Interviewer: The target is a bacterial YcfA family protein: MKLPLLTGRQVLATLSRLGFIEIHRKGSHVKMKHPDGRVIVFPFHDPVDRYTLKGALQDAGIPIADFLKEIK

The starting design is a 77-residue minibinder: SELDDLIIDANKSMSKVAAENPEFDKVLKSIGSEPGLTSLEKFKKYKEAIKKLPGASSEPVKKQLEKLEKVIEAEES

Structure prediction before any mutation:
Amino acid sequence: MKLPLLTGRQVLATLSRLGFIEIHRKGSHVKMKHPDGRVIVFPFHDPVDRYTLKGALQDAGIPIADFLKEIK
Amino acid sequence: SELDDLIIDANKSMSKVAAENPEFDKVLKSIGSEPGLTSLEKFKKYKEAIKKLPGASSEPVKKQLEKLEKVIEAEES
């Protein structure tokens, strides 16, 4: 697994750099939508579970490599 | 990080502006779908597009412009 441990804010910021826009939150989960129609939902935890994050990225069609490049 | 905080803040504000302004929502979809743009290039394009909206003088849009400027400055430094 190549994903580091990230806070919910770090995940949110990284997805924002990839063009995703937060549209709402339900409980502890954040839903973001990309202008091209892709949607991701992830738990806003500190840290975000790496297995859960990998699954969320894959379900949203976000290549892991693209996500990793935007972690600052 | 401070950059992360600025981007998150701009993202929330952008969502509100897009919800209130169908013309900006169209621009967001167009710019967001352009291949090969860096996040900095996208933010600069969003800023210029918001300046041209009919209601660009409203407080929510002025605040969004301020947030985009902060992100752009932070990314360029």

Where do they meet?

Designer: Mostly along the binder's first helix, which lies across target helix residues R9, L12, A13, S16 and R17 and reaches the target's F20, I21 and E22. The binder's second and third helices add flanking contacts. Every structure and every change in binding here comes from a computational prediction, and none is measured.

Interviewer: What does the first step, N11I/L28V, do?

Designer: It gives a much poorer predicted binder. Binder N11 hydrogen-bonds to target S16 and the backbone of F20 and E22, while binder L28 rests on target I21. The variant has no reliable placement. Isoleucine cannot make those hydrogen bonds and valine has less reach than leucine, so either could contribute.

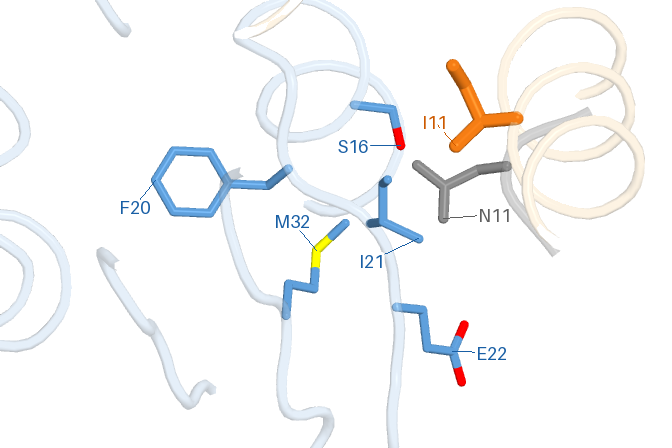
N11I beside target S16, F20, I21 and E22, with the old side chain gray, the new one orange and target residues blue. Throughout, dashed lines are the polar contacts of just the one model drawn; some don't hold up in repeat predictions, and the text doesn't count them.

Interviewer: And I7K/K12L?

Designer: That is also a far poorer predicted binder. Binder I7 lies against target S16 and R17, and binder K12 sits near the like charge of target R25. Where the variant docks is uncertain. A lysine beside R17 may introduce repulsion, but the two mutations can't be separated here.

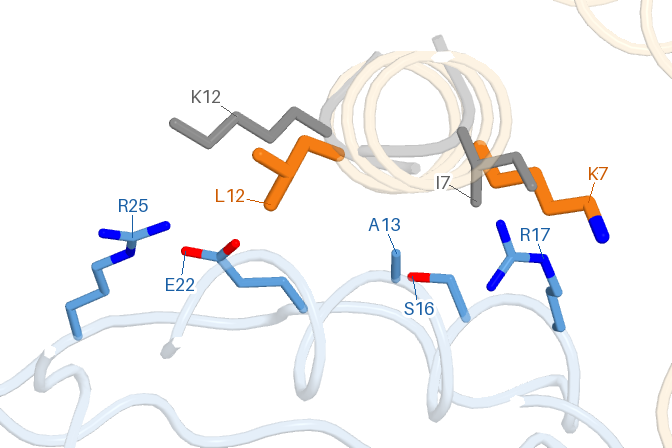
I7K/K12L laid onto the earlier pose, near target S16, R17 and R25.

Interviewer: What about K12A alone?

Designer: The result is a poorer predicted binder. Alanine removes the positive charge near target R25 but makes no lasting contact, and binder N11 loses its hydrogen bond to the target's E22 backbone. Relieving an apparent repulsion doesn't help here, perhaps because the lysine supports the local geometry.

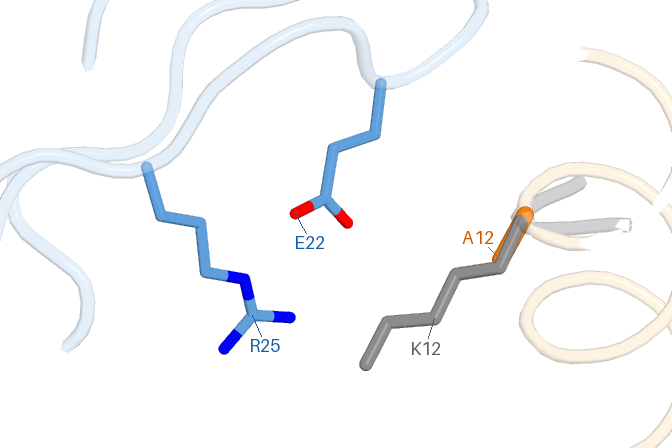
K12A with target E22 and R25.

Interviewer: How does S15D/L28I fare?

Designer: It is a much poorer predicted binder. Binder S15 hydrogen-bonds to the backbone of target E22, and L28 covers target I21, but the variant finds no dependable pose. Aspartate may be unwelcome beside a glutamate, or isoleucine's branching may fit badly. The starting design remains the running best.

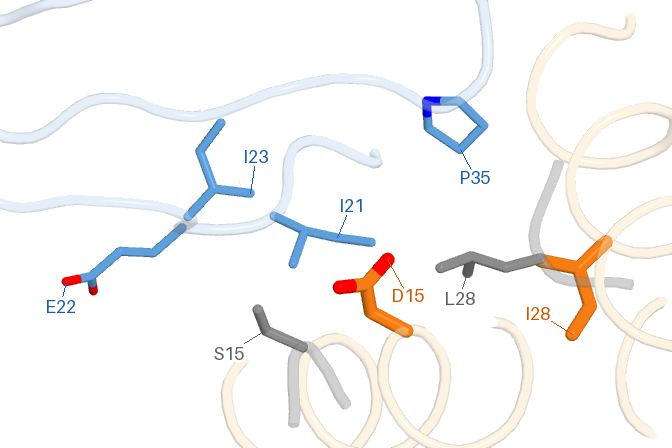
S15D/L28I near target I21, E22, I23 and P35.

Interviewer: What happens with K42R?

Designer: It makes a better predicted binder and becomes the running best. In the binder's third helix, K42 only grazes target L18 and H34, whereas arginine hydrogen-bonds to the backbone of target S16 and R17. Its broad guanidinium group suits carbonyls at the end of a helix. That apparently outweighs the losses: binder N11 gives up its packing on S16 and its bond to E22, and binder K29 leaves target P35.

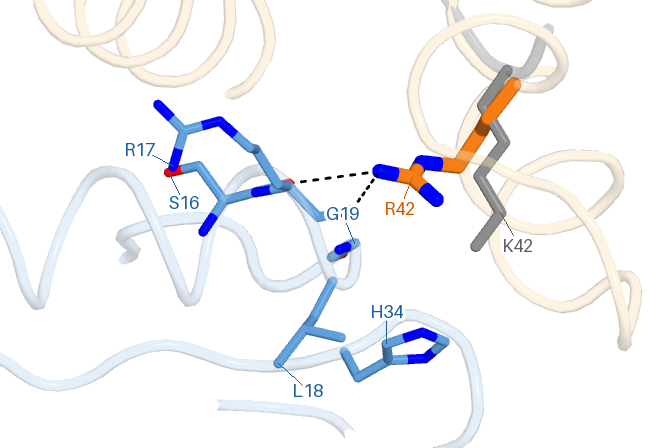
K42R with target S16, R17, L18, G19 and H34.

Interviewer: And R42L at that same position?

Designer: A far poorer predicted binder results. The backbone hydrogen bonds disappear and the binder docks differently, with the leucine against target R25. A bulky nonpolar group seems ill suited to the polar spot the arginine occupies, so R42 stays.

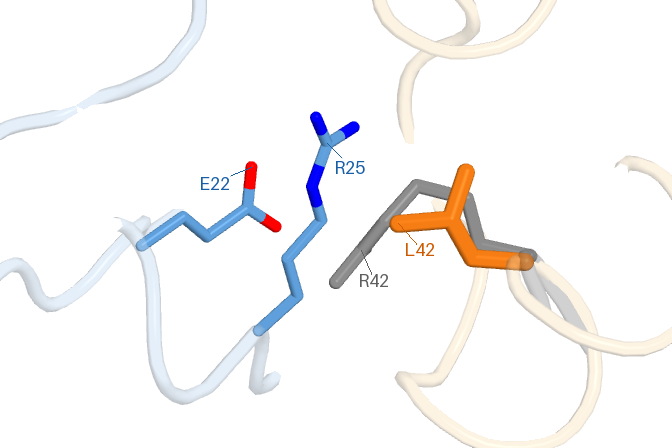
R42L near target E22 and R25, with the old binder laid onto the new pose.

Interviewer: What comes of I7T/S39Y?

Designer: This is a better predicted binder, and both mutations carry forward. Binder position 7 goes from packing on target S16 and R17 to lightly brushing them and A13. At binder position 39, tyrosine keeps serine's contact with R17 and also reaches target K72. Binder N11 settles back against S16, and binder E75 forms a salt bridge with K72. A smaller residue at 7 may let the helix seat better, and an aromatic ring can lie along long basic side chains, but this step can't divide the credit.

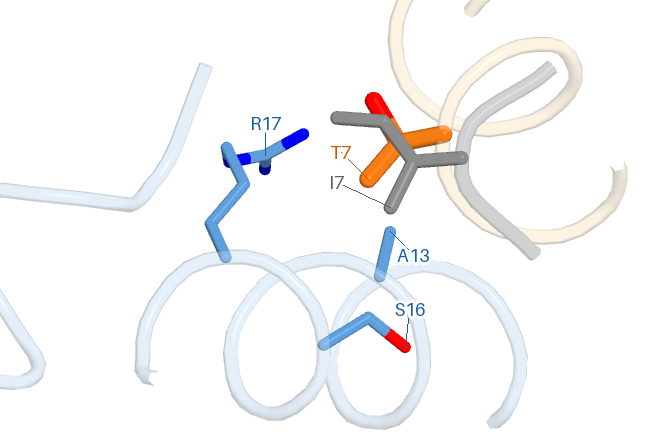
I7T with target A13, S16 and R17.

Interviewer: How about Y39W/R42A?

Designer: It is about as good a predicted binder, so the running best stands. Tryptophan stays on target R17 and trades the K72 contact for a hydrogen bond to target E70. Alanine loses the arginine's backbone bonds. Meanwhile, binder N11 gains contact with target I21, and binder N11 and S15 both bond to the E22 backbone. These gains may offset the loss, so R42 is dispensable in at least this setting.

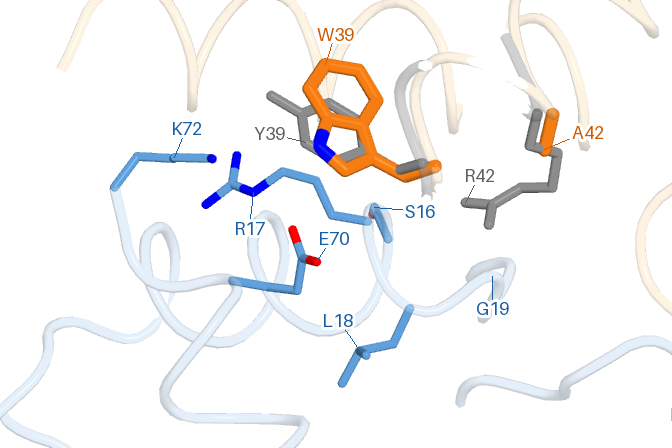
Y39W/R42A with target S16, R17, E70 and K72.

Interviewer: What does D5Y/S33D give?

Designer: A much poorer predicted binder. Binder D5 has a salt bridge with target R9, which tyrosine only skims. Binder position 33 stays at the fringe of target P35 and D36, now with a negative charge near D36. Binder N11 also comes off target S16, and L28 off I21. Both mutations look electrostatically unfavorable, though neither is isolated.

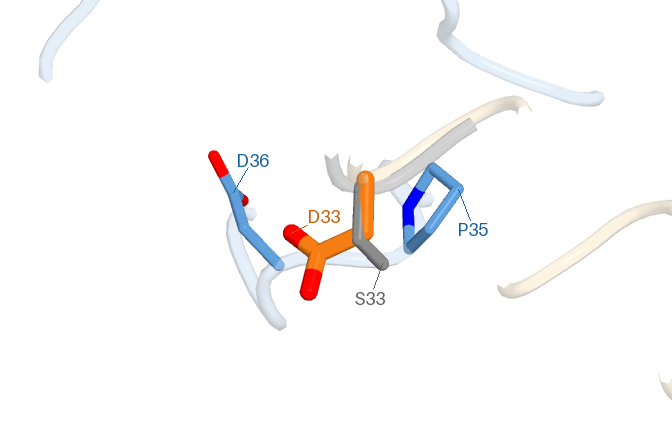
S33D with target P35 and D36.

Interviewer: And I8F?

Designer: That too is a far poorer predicted binder. Binder I8 nestles among target R9, L12 and A13. Phenylalanine keeps R9 and L12 but swaps A13 for target F44. Binder T7 picks up A13, and N11 gains contact with L12 and a bond to the E22 backbone. The added contacts don't explain the drop, though the ring may be the wrong shape for this patch.

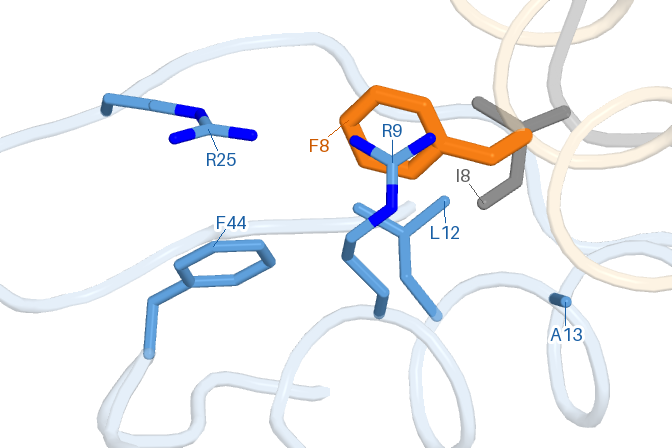
I8F with target R9, L12, A13, R25 and F44.

Interviewer: Where does L3F/S33G land?

Designer: It comes out a poorer predicted binder. Binder L3 rests against target K72, while phenylalanine loses that contact and only brushes target R17. Glycine at binder position 33 keeps a faint touch on target P35 and none on D36. Either the lost packing or glycine's tendency to loosen a helix could be responsible.

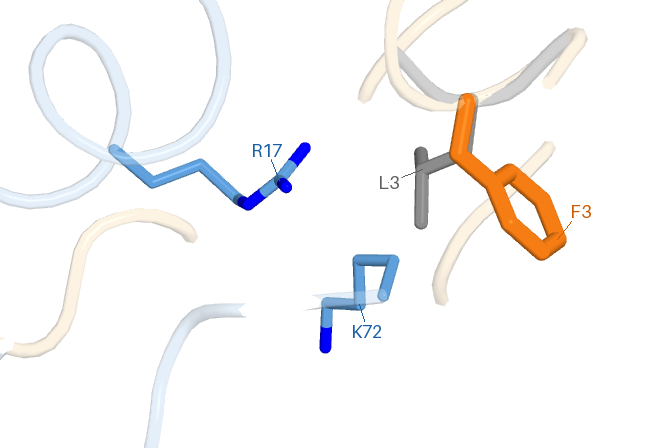
L3F with target R17 and K72.

Interviewer: What does N11I do by itself?

Designer: It yields a much poorer predicted binder. The isoleucine keeps asparagine's packing on target S16 and adds I21, yet binder R42 loses its hydrogen bonds to the backbone of S16 and R17. A branched, nonpolar side chain may shift how the binder sits, and it offers the nearby target backbone no hydrogen bond. This mutation may well have contributed to the first step's outcome too.

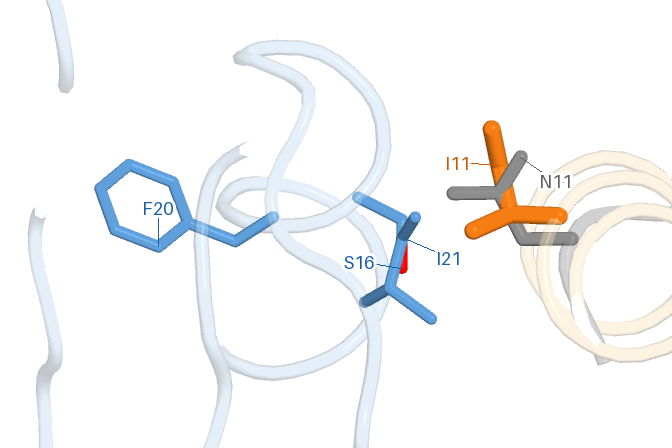
N11I with target S16, F20 and I21.

Interviewer: And E75L?

Designer: Again the variant is a far poorer predicted binder. E75, in the binder's fourth helix, pairs with target K72, and leucine holds no stable contact with the target. Losing that charge pairing is a plausible cause.

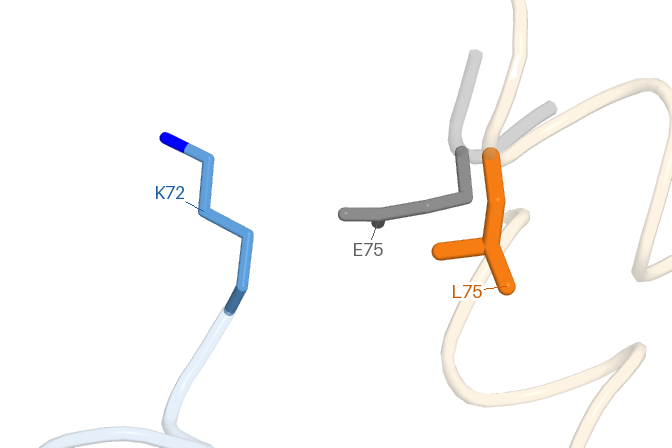
E75L with target K72.

Interviewer: What is the effect of S15A?

Designer: It produces a better predicted binder, the new running best. Binder S15 by now only grazes target I21, and alanine does the same, so the contacts don't account for the gain. Alanine favors helices more than serine does, which may steady the binder's main contact helix.

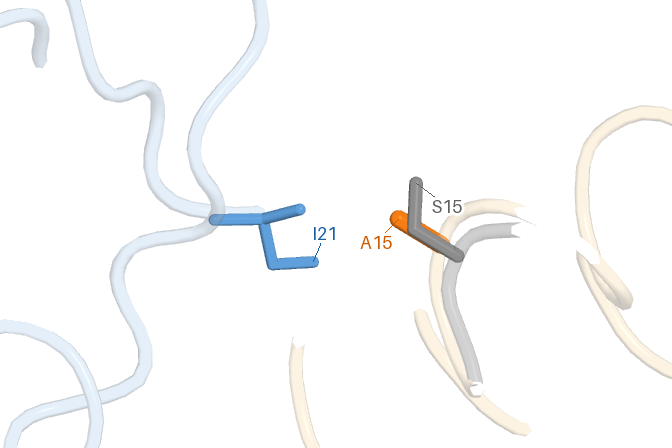
S15A with target I21.

Interviewer: How does I31V/G55D compare?

Designer: It is neither a better nor a poorer predicted binder to any clear degree, and it isn't kept. Binder position 31 is in the second helix and 55 is in a loop. Neither has a persistent target contact before or after, which fits the lack of effect.

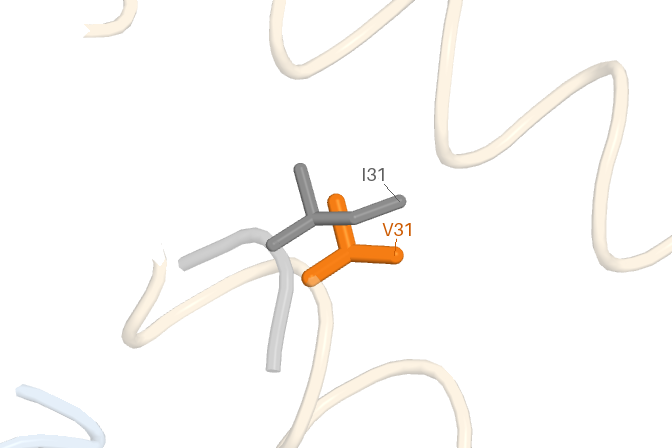
I31V, with no target residue close enough to be drawn.

Interviewer: And Y39S?

Designer: The variant is an essentially equivalent predicted binder, so the running best keeps Y39. Serine still touches target R17 but loses K72. The ring evidently adds little here, which suggests I7T matters more in the earlier pair, although S15A has since changed the background.

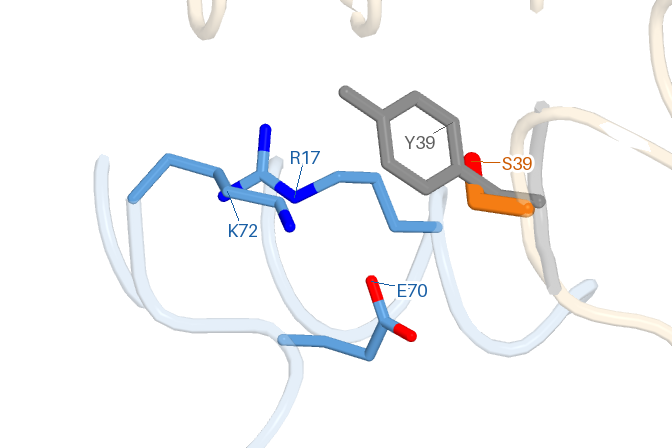
Y39S with target R17, E70 and K72.

Interviewer: Which design is best overall?

Designer: The one carrying I7T/S15A/S39Y/K42R, a far better predicted binder than the start, with a confidently modelled interface: SELDDLTIDANKSMAKVAAENPEFDKVLKSIGSEPGLTYLERFKKYKEAIKKLPGASSEPVKKQLEKLEKVIEAEES

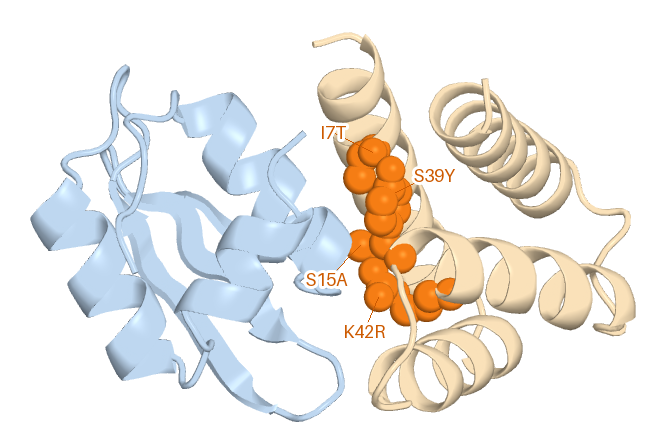
The whole final complex, with the target pale blue, the binder pale orange and side chains that differ from the start as orange spheres.

Interviewer: So what does this target want from a binder?

Designer: The predictions favor a first helix with acids facing the target's arginines, binder D4 against R17 and D5 against R9. They favor isoleucine at binder position 8, over target R9, L12 and A13, and asparagine at 11, which lies on target S16 and bonds to the F20 backbone. Small residues suit the neighboring positions, alanine at 15 and probably threonine at 7, and lysine does better than alanine at 12.

Around that helix, the favored design has leucines at 3 and 28, against target K72 and I21, though neither is changed on its own. Arginine at 42 reaches the target's R17 backbone and does better than lysine, while position 39 accepts serine or tyrosine. Glutamate at 75 is worth keeping, even though its salt bridge to K72 isn't among the final design's main contacts.

The predictions disfavor phenylalanine at 8 and large nonpolar replacements for the binder's polar N11, R42 and E75. Placing like charges beside target R17, E22 or D36 also looks risky, though that evidence comes only from paired mutations.